# Mutating a minibinder against a UBP-type domain

The target is a UBP-type domain-containing protein from the Terrabacteria group.

Target sequence, possibly one domain of the protein: MTVRTDPHLALVRPVTPRAPGCEECLATRSPWVHLRLCLTCGHVGCCDSSPNRHARRHAAADGHPIVASLEPGEDWRWCFVHEAFV

Starting minibinder: QKYEVYLNGDAEPEYFDEDFDFDYESLPKEKSEINFSVVIPKEDFEIFLKYIKEEAEKNGYEAEILYNAWPNPEDGTLYVNQKVIFKKLKQ

Predicted complex (target, then binder):
Amino acid sequence: MTVRTDPHLALVRPVTPRAPGCEECLATRSPWVHLRLCLTCGHVGCCDSSPNRHARRHAAADGHPIVASLEPGEDWRWCFVHEAFV
Amino acid sequence: QKYEVYLNGDAEPEYFDEDFDFDYESLPKEKSEINFSVVIPKEDFEIFLKYIKEEAEKNGYEAEILYNAWPNPEDGTLYVNQKVIFKKLKQ
Repeated sequence: MTVRTDPHLALVRPVTPRAPGCEECLATRSPWVHLRLCLTCGHVGCCDSSPNRHARRHAAADGHPIVASLEPGEDWRWCFVHEAFV
Repeated sequence: QKYEVYLNGDAEPEYFDEDFDFDYESLPKEKSEINFSVVIPKEDFEIFLKYIKEEAEKNGYEAEILYNAWPNPEDGTLYVNQKVIFKKLKQ
């Protein structure tokens, strides 16, 4: 796995997950597949394989393109702007 | 103590306490995989892990547990996303 330098890493902060599941899905009782943590603000959103793709939507709406996987055994970060591991 | 647990991406919570009541008869195969996400104090999470393994064995299953946990510095709780793999014991 190739990891890139990305200027959006300047937006990463020490964060704690804000919710025990996808925040928007919890509010609407919608399902998710996998969870992503916004590394700028702690938003928890559903992955691109999920019906609603809230992690991608949050990244675009709030200008927070860097997420980490919340899935057990996964330790990668992703930039939604550059579509690459960072 | 009673904790809201979210199973397999279902936004409707289940409630866990020391009498954890998982429906092992609903497991249709010799093994299955269940995801849990929960917010729980660290010491209670350690008890939760023990109960999962012990209750699975009582019901004829071996449980393998993988998890990620993030401590909340403000209150000593953990945000946990975990995967439990149940394998039916032969016999």

All structures and binding effects described here are computed, not measured.

## A11L

A11L makes predicted affinity far lower than that of the starting design, our initial template. The binder's Ala11 sits in a loop, nestled against target Leu26 and Arg29. The mutant has no reliable bound structure, but a plausible reading is that leucine is too bulky for this spot.

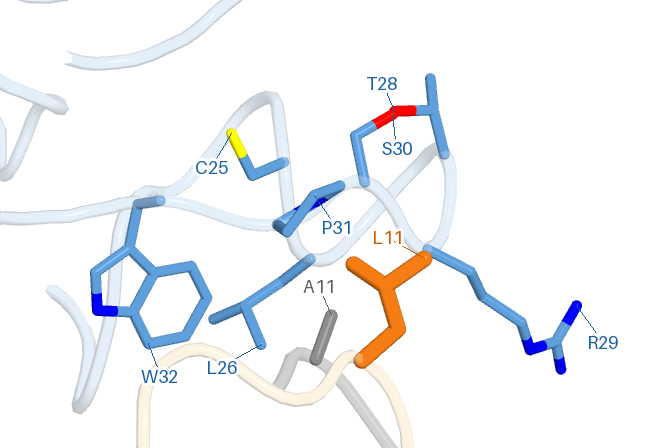
A11L laid onto the template's pose, with the old side chain gray, the new one orange and target residues, including Leu26 and Arg29, blue. The close-ups each come from a single predicted structure, whose polar contacts are dashed; the text goes by what most predictions agree on, which may be fewer bonds.

## D10S+N68F

This pair is predicted to be neutral and is not kept. Binder loop residue 10 only grazes target Trp32, before and after. On strand 4, Asn68's hydrogen bond to the backbone of target Glu71 gives way to Phe68 packing against target Leu70. Meanwhile, binder Trp70 leaves that leucine and bonds to the backbone of target Val15. Gains and losses may cancel.

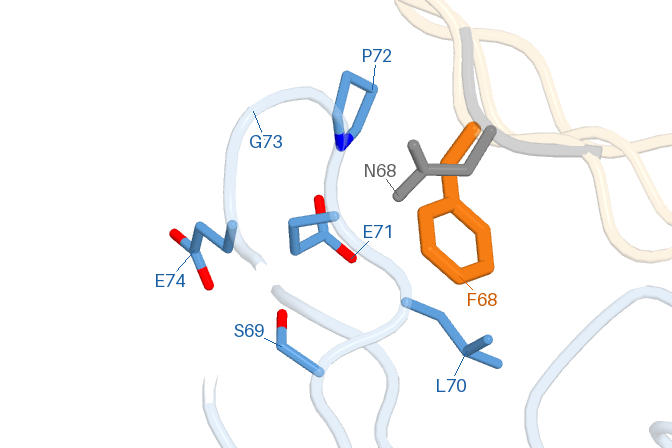
N68F beside the target stretch from Ser69 to Glu74.

## Y6V+E12M

The Y6V+E12M mutant is expected to be a weaker binder, so the template stays. Binder Tyr6, on strand 1, normally lies against target Pro20, Leu26 and Trp32, while loop residue Glu12 forms a salt bridge with target Arg29. Valine lacks the ring's reach and methionine has no charge, but the mutant cannot be placed with confidence, and neither change is isolated.

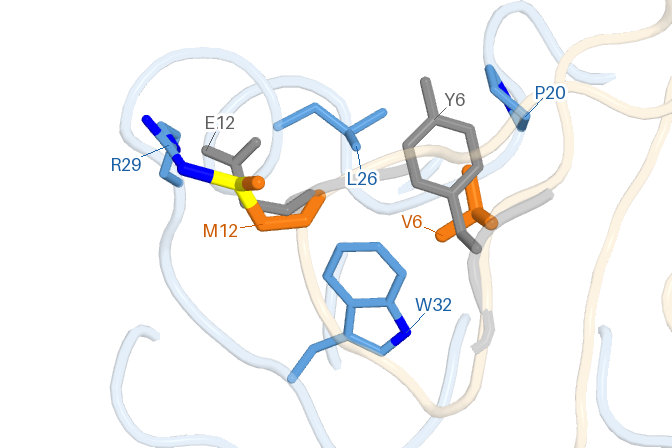
Y6V+E12M with target Pro20, Leu26, Arg29 and Trp32.

## V39Y

V39Y is computed to be unfavorable and is dropped. Val39, on the binder's strand 3, rests against target Pro20. A tyrosine ring may crowd that contact, although the mutant's pose is too uncertain to show it.

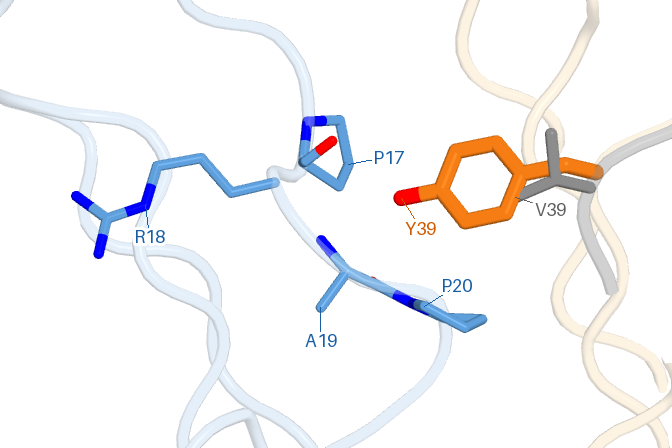
V39Y laid onto the template's pose, near target Pro17, Arg18, Ala19 and Pro20.

## E12Q

With E12Q, predicted affinity is about the same, and the template is retained. The binder loop loses its salt bridge to target Arg29, which uncharged Gln12 merely brushes. The charge pair apparently adds little, as is common where water competes for both partners.

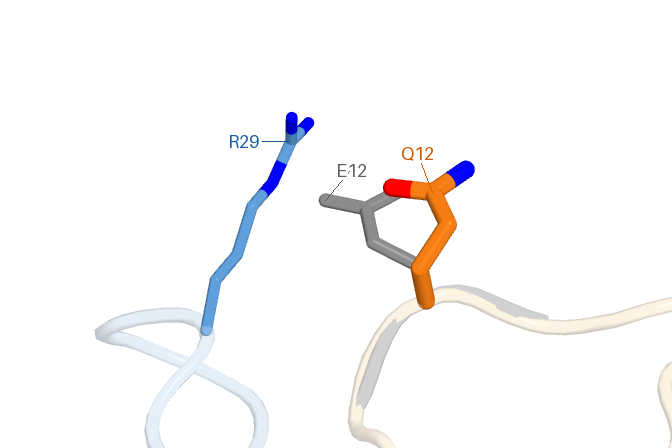
E12Q next to target Arg29.

## N68R+Y79F

Predicted affinity is higher for N68R+Y79F, which becomes the template. Where binder Asn68 bonded to the backbone of target Glu71, the longer Arg68 hydrogen-bonds to the backbones of target Ser69 and Glu74. On strand 5, Phe79 keeps tyrosine's contacts with target Pro17, Ala19, Pro20 and Leu70, a nonpolar patch with no evident need for a hydroxyl. Either mutation, or both, could supply the gain.

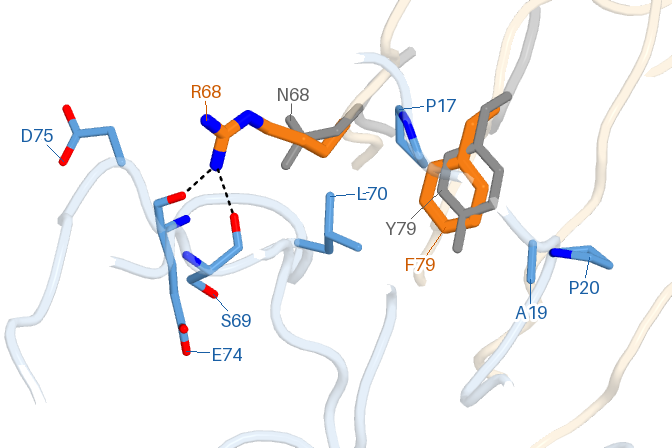
N68R+Y79F among target residues including Pro17, Pro20, Ser69, Leu70 and Glu74.

## F48M

F48M is predicted to be beneficial and is carried forward. Residue 48 lies in the binder's first helix and makes no lasting contact with the target as either phenylalanine or methionine. Contacts do not explain this gain; a change in the binder's internal packing is one possibility.

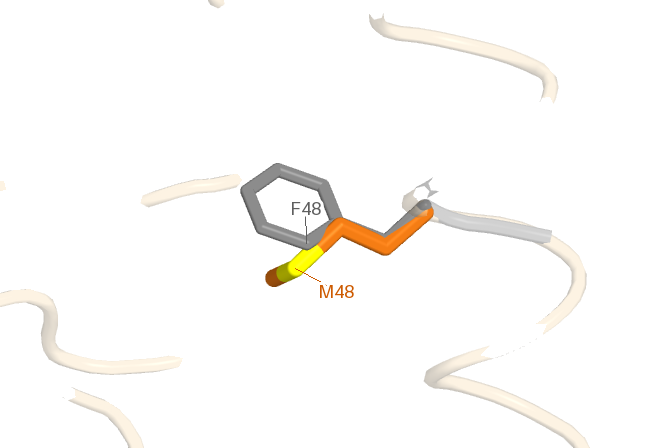
F48M, with no target residue close enough to draw.

## F79L

By the score, F79L is inferior to the template and is set aside. Binder Leu79 still meets target Pro17 and Pro20 but loses Ala19 and Leu70. Being hydrophobic seems insufficient here: a broad, flat ring spans more of the patch.

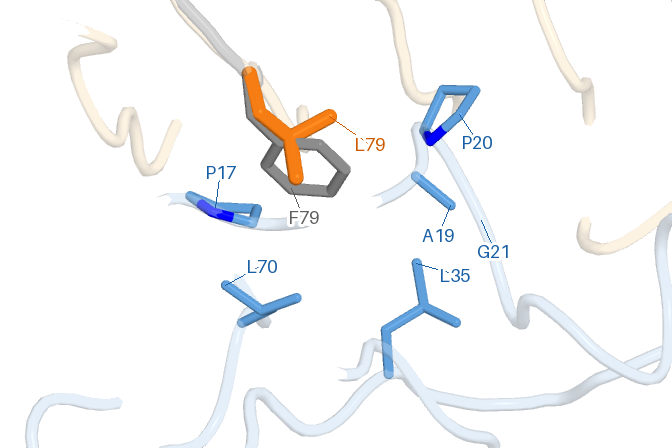
F79L facing target Pro17, Ala19, Pro20 and Leu70.

## R68P

R68P is predicted to be strongly deleterious, so arginine stays. The binder's hydrogen bonds to the backbones of target Ser69 and Glu74 vanish, along with packing against target Leu70, leaving a contact with target Pro72. Proline also has a constrained backbone with no amide hydrogen, and may distort strand 4.

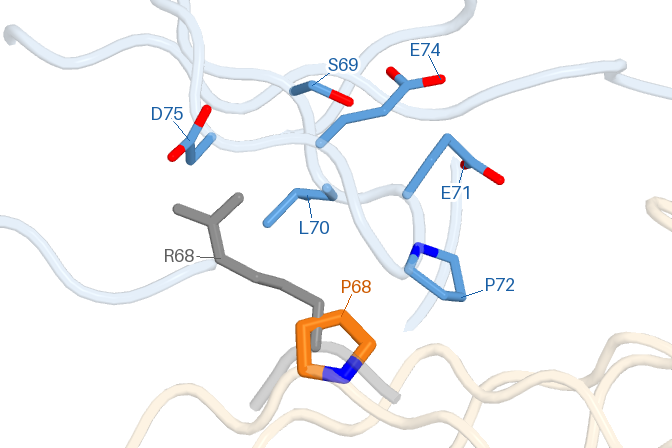
R68P near target Ser69, Leu70, Pro72 and Glu74.

## R68H+W70F

Together, R68H+W70F lower predicted affinity and are not adopted. Binder His68 holds on to target Leu70 and the Glu74 backbone but loses the bond to Ser69. On the same strand, Phe70 retains target Pro17, Leu37 and Leu70, while losing target Ala68 and the backbone bond to Val15, for which it lacks tryptophan's ring NH. Either set of losses could matter.

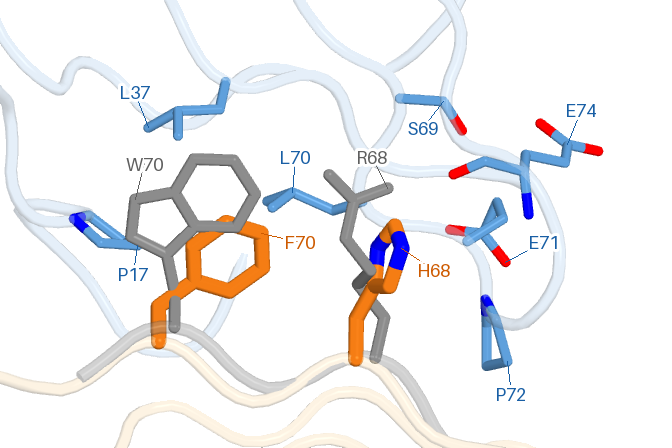
R68H+W70F with target Pro17, Leu37, Ser69, Leu70 and Glu74.

## F79M+K83R

This combination is computed to be unfavorable, leaving the template unchanged. Like leucine, binder Met79 reaches target Pro17 and Pro20 but misses Ala19 and Leu70. Further along strand 5, Lys83 only skims target Pro72, and Arg83 skims both Glu71 and Pro72. The missing ring is a plausible cause, though the mutations are not separated.

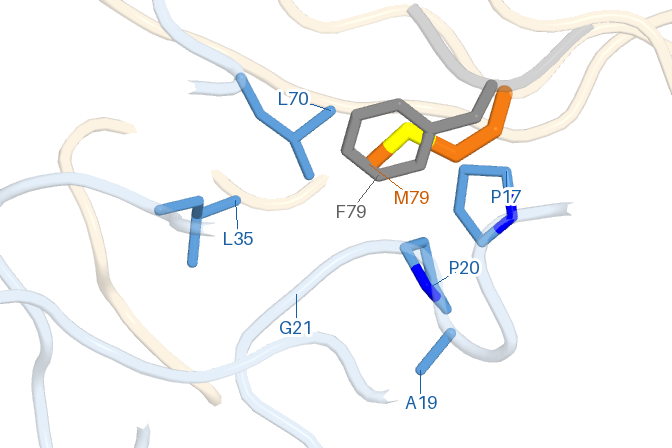
F79M against target Pro17, Ala19, Pro20 and Leu70.

## A11L+E12Q

A11L+E12Q is expected to give a much weaker binder and is discarded. Binder Leu11 keeps target Arg29 but trades Leu26 for Ser30 and Pro31, while Gln12 loses the salt bridge and packing with target Arg29. In the starting design, E12Q alone is neutral and A11L alone very costly, which points to leucine, perhaps because its bulk displaces the loop.

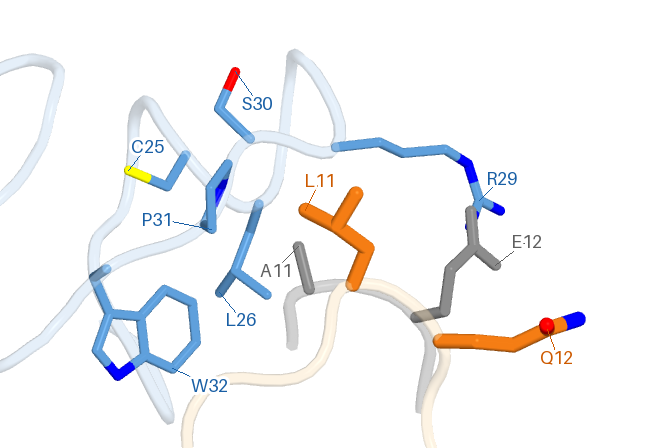
A11L+E12Q beside target Leu26, Arg29, Ser30 and Pro31.

## P28T

P28T is predicted to be neutral and is not taken up. Neither residue at this binder loop position steadily touches the target. Elsewhere, binder Arg68 loses its packing against target Leu70, at no apparent cost.

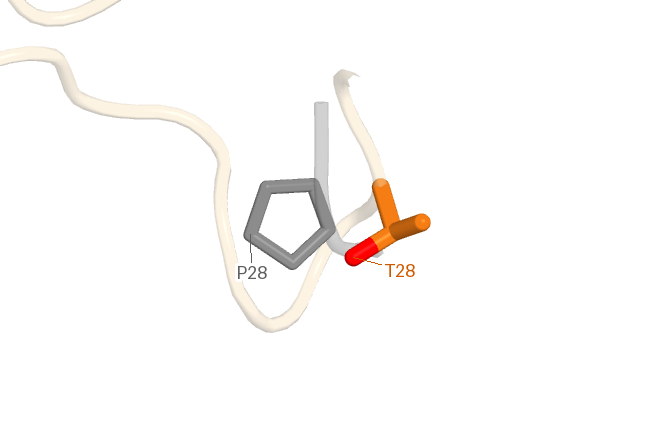
P28T, with no target residue near enough to appear.

## E12D+F79S

Predicted affinity is far lower with E12D+F79S, so the template stands. Binder Asp12 preserves the salt bridge to target Arg29, though not the packing. Small, polar Ser79 keeps only target Pro17. Other binder residues shift too: Val39 loses target Pro20, Trp70 loses target Leu37, and Arg68 moves from target Leu70 to Pro72. Although F79S is not tested alone, this suggests that the ring also supports its neighbors' packing.

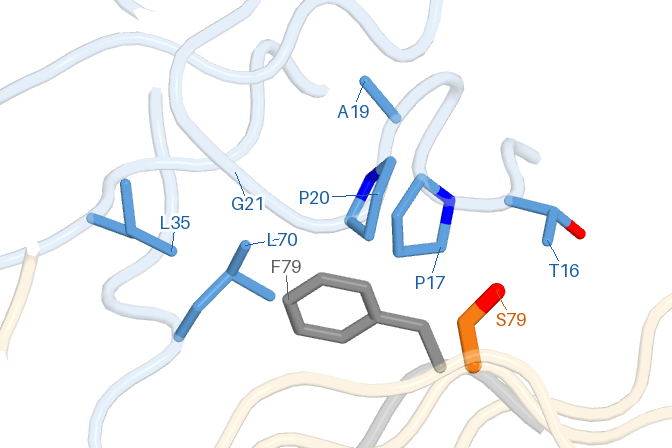
F79S with target residues including Pro17, Ala19, Pro20 and Leu70.

## E12Q+F36M

E12Q+F36M is superior by the score, and both mutations join the template. Binder Gln12 gives up the salt bridge and packing with target Arg29, while residue 36, on strand 3, has no persistent target contact before or after. The contacts offer no explanation. The earlier neutral E12Q result hints at a role for Met36, but comes from a different template.

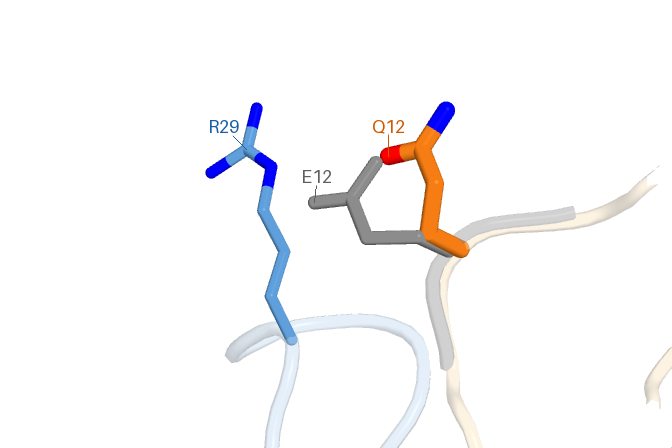
E12Q alongside target Arg29.

## Y67L+R68V

Y67L+R68V leaves predicted affinity essentially unchanged and is not carried forward. On binder strand 4, residue 67 stays at the fringe of target Pro72. Val68 packs against target Leu70, replacing arginine's bonds to the target's Ser69 and Glu74 backbones and its contacts with Glu71 and Pro72. Those bonds appear dispensable in this setting, perhaps because valine suits a strand and offers nonpolar packing.

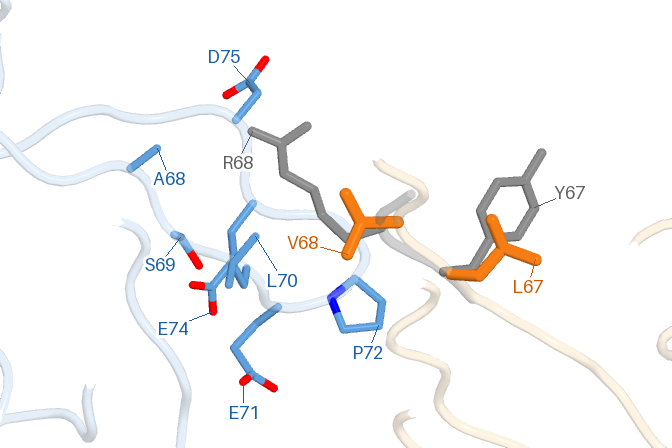
Y67L+R68V near target Ser69, Leu70, Glu71, Pro72 and Glu74.

## The final design: E12Q+F36M+F48M+N68R+Y79F

The best design overall carries these five mutations. Its interface is modelled with confidence, and it is expected to be a far stronger binder than the starting design.

Final sequence: QKYEVYLNGDAQPEYFDEDFDFDYESLPKEKSEINMSVVIPKEDFEIMLKYIKEEAEKNGYEAEILYRAWPNPEDGTLFVNQKVIFKKLKQ

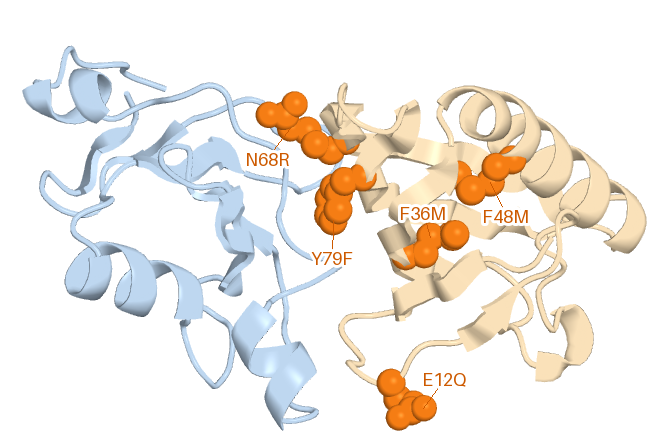
The final complex, with the target pale blue, the binder pale orange and side chains that differ from the start as orange spheres.

## What this target wants from a binder

The predictions favor nonpolar coverage of target Pro17, Pro20, Leu37 and Leu70, supplied by binder Phe79, Trp70 and Val39. Position 79 does best with an aromatic ring, and position 39 prefers compact valine to tyrosine. Tryptophan is the safer choice at 70, though it is only replaced within a double mutant.

Around target Leu26, Arg29 and Trp32, the favored binder keeps a small Ala11 and, on less direct evidence, an aromatic Tyr6. It needs no negative charge at position 12. Binder Gly9, Ser37 and Asn81 hydrogen-bond to the target backbone at Trp32, Pro20 and Leu70, respectively, and binder Asn72 lies against target Thr16; none of these four is tested by mutation.

Binder position 68 appears to accept either hydrogen bonding from arginine or, alongside Leu67, packing from valine. Off the interface, the predictions favor Met48, and Met36 in combination with Gln12. Above all, they argue against leucine at binder position 11, proline at 68 and giving up the ring at 79.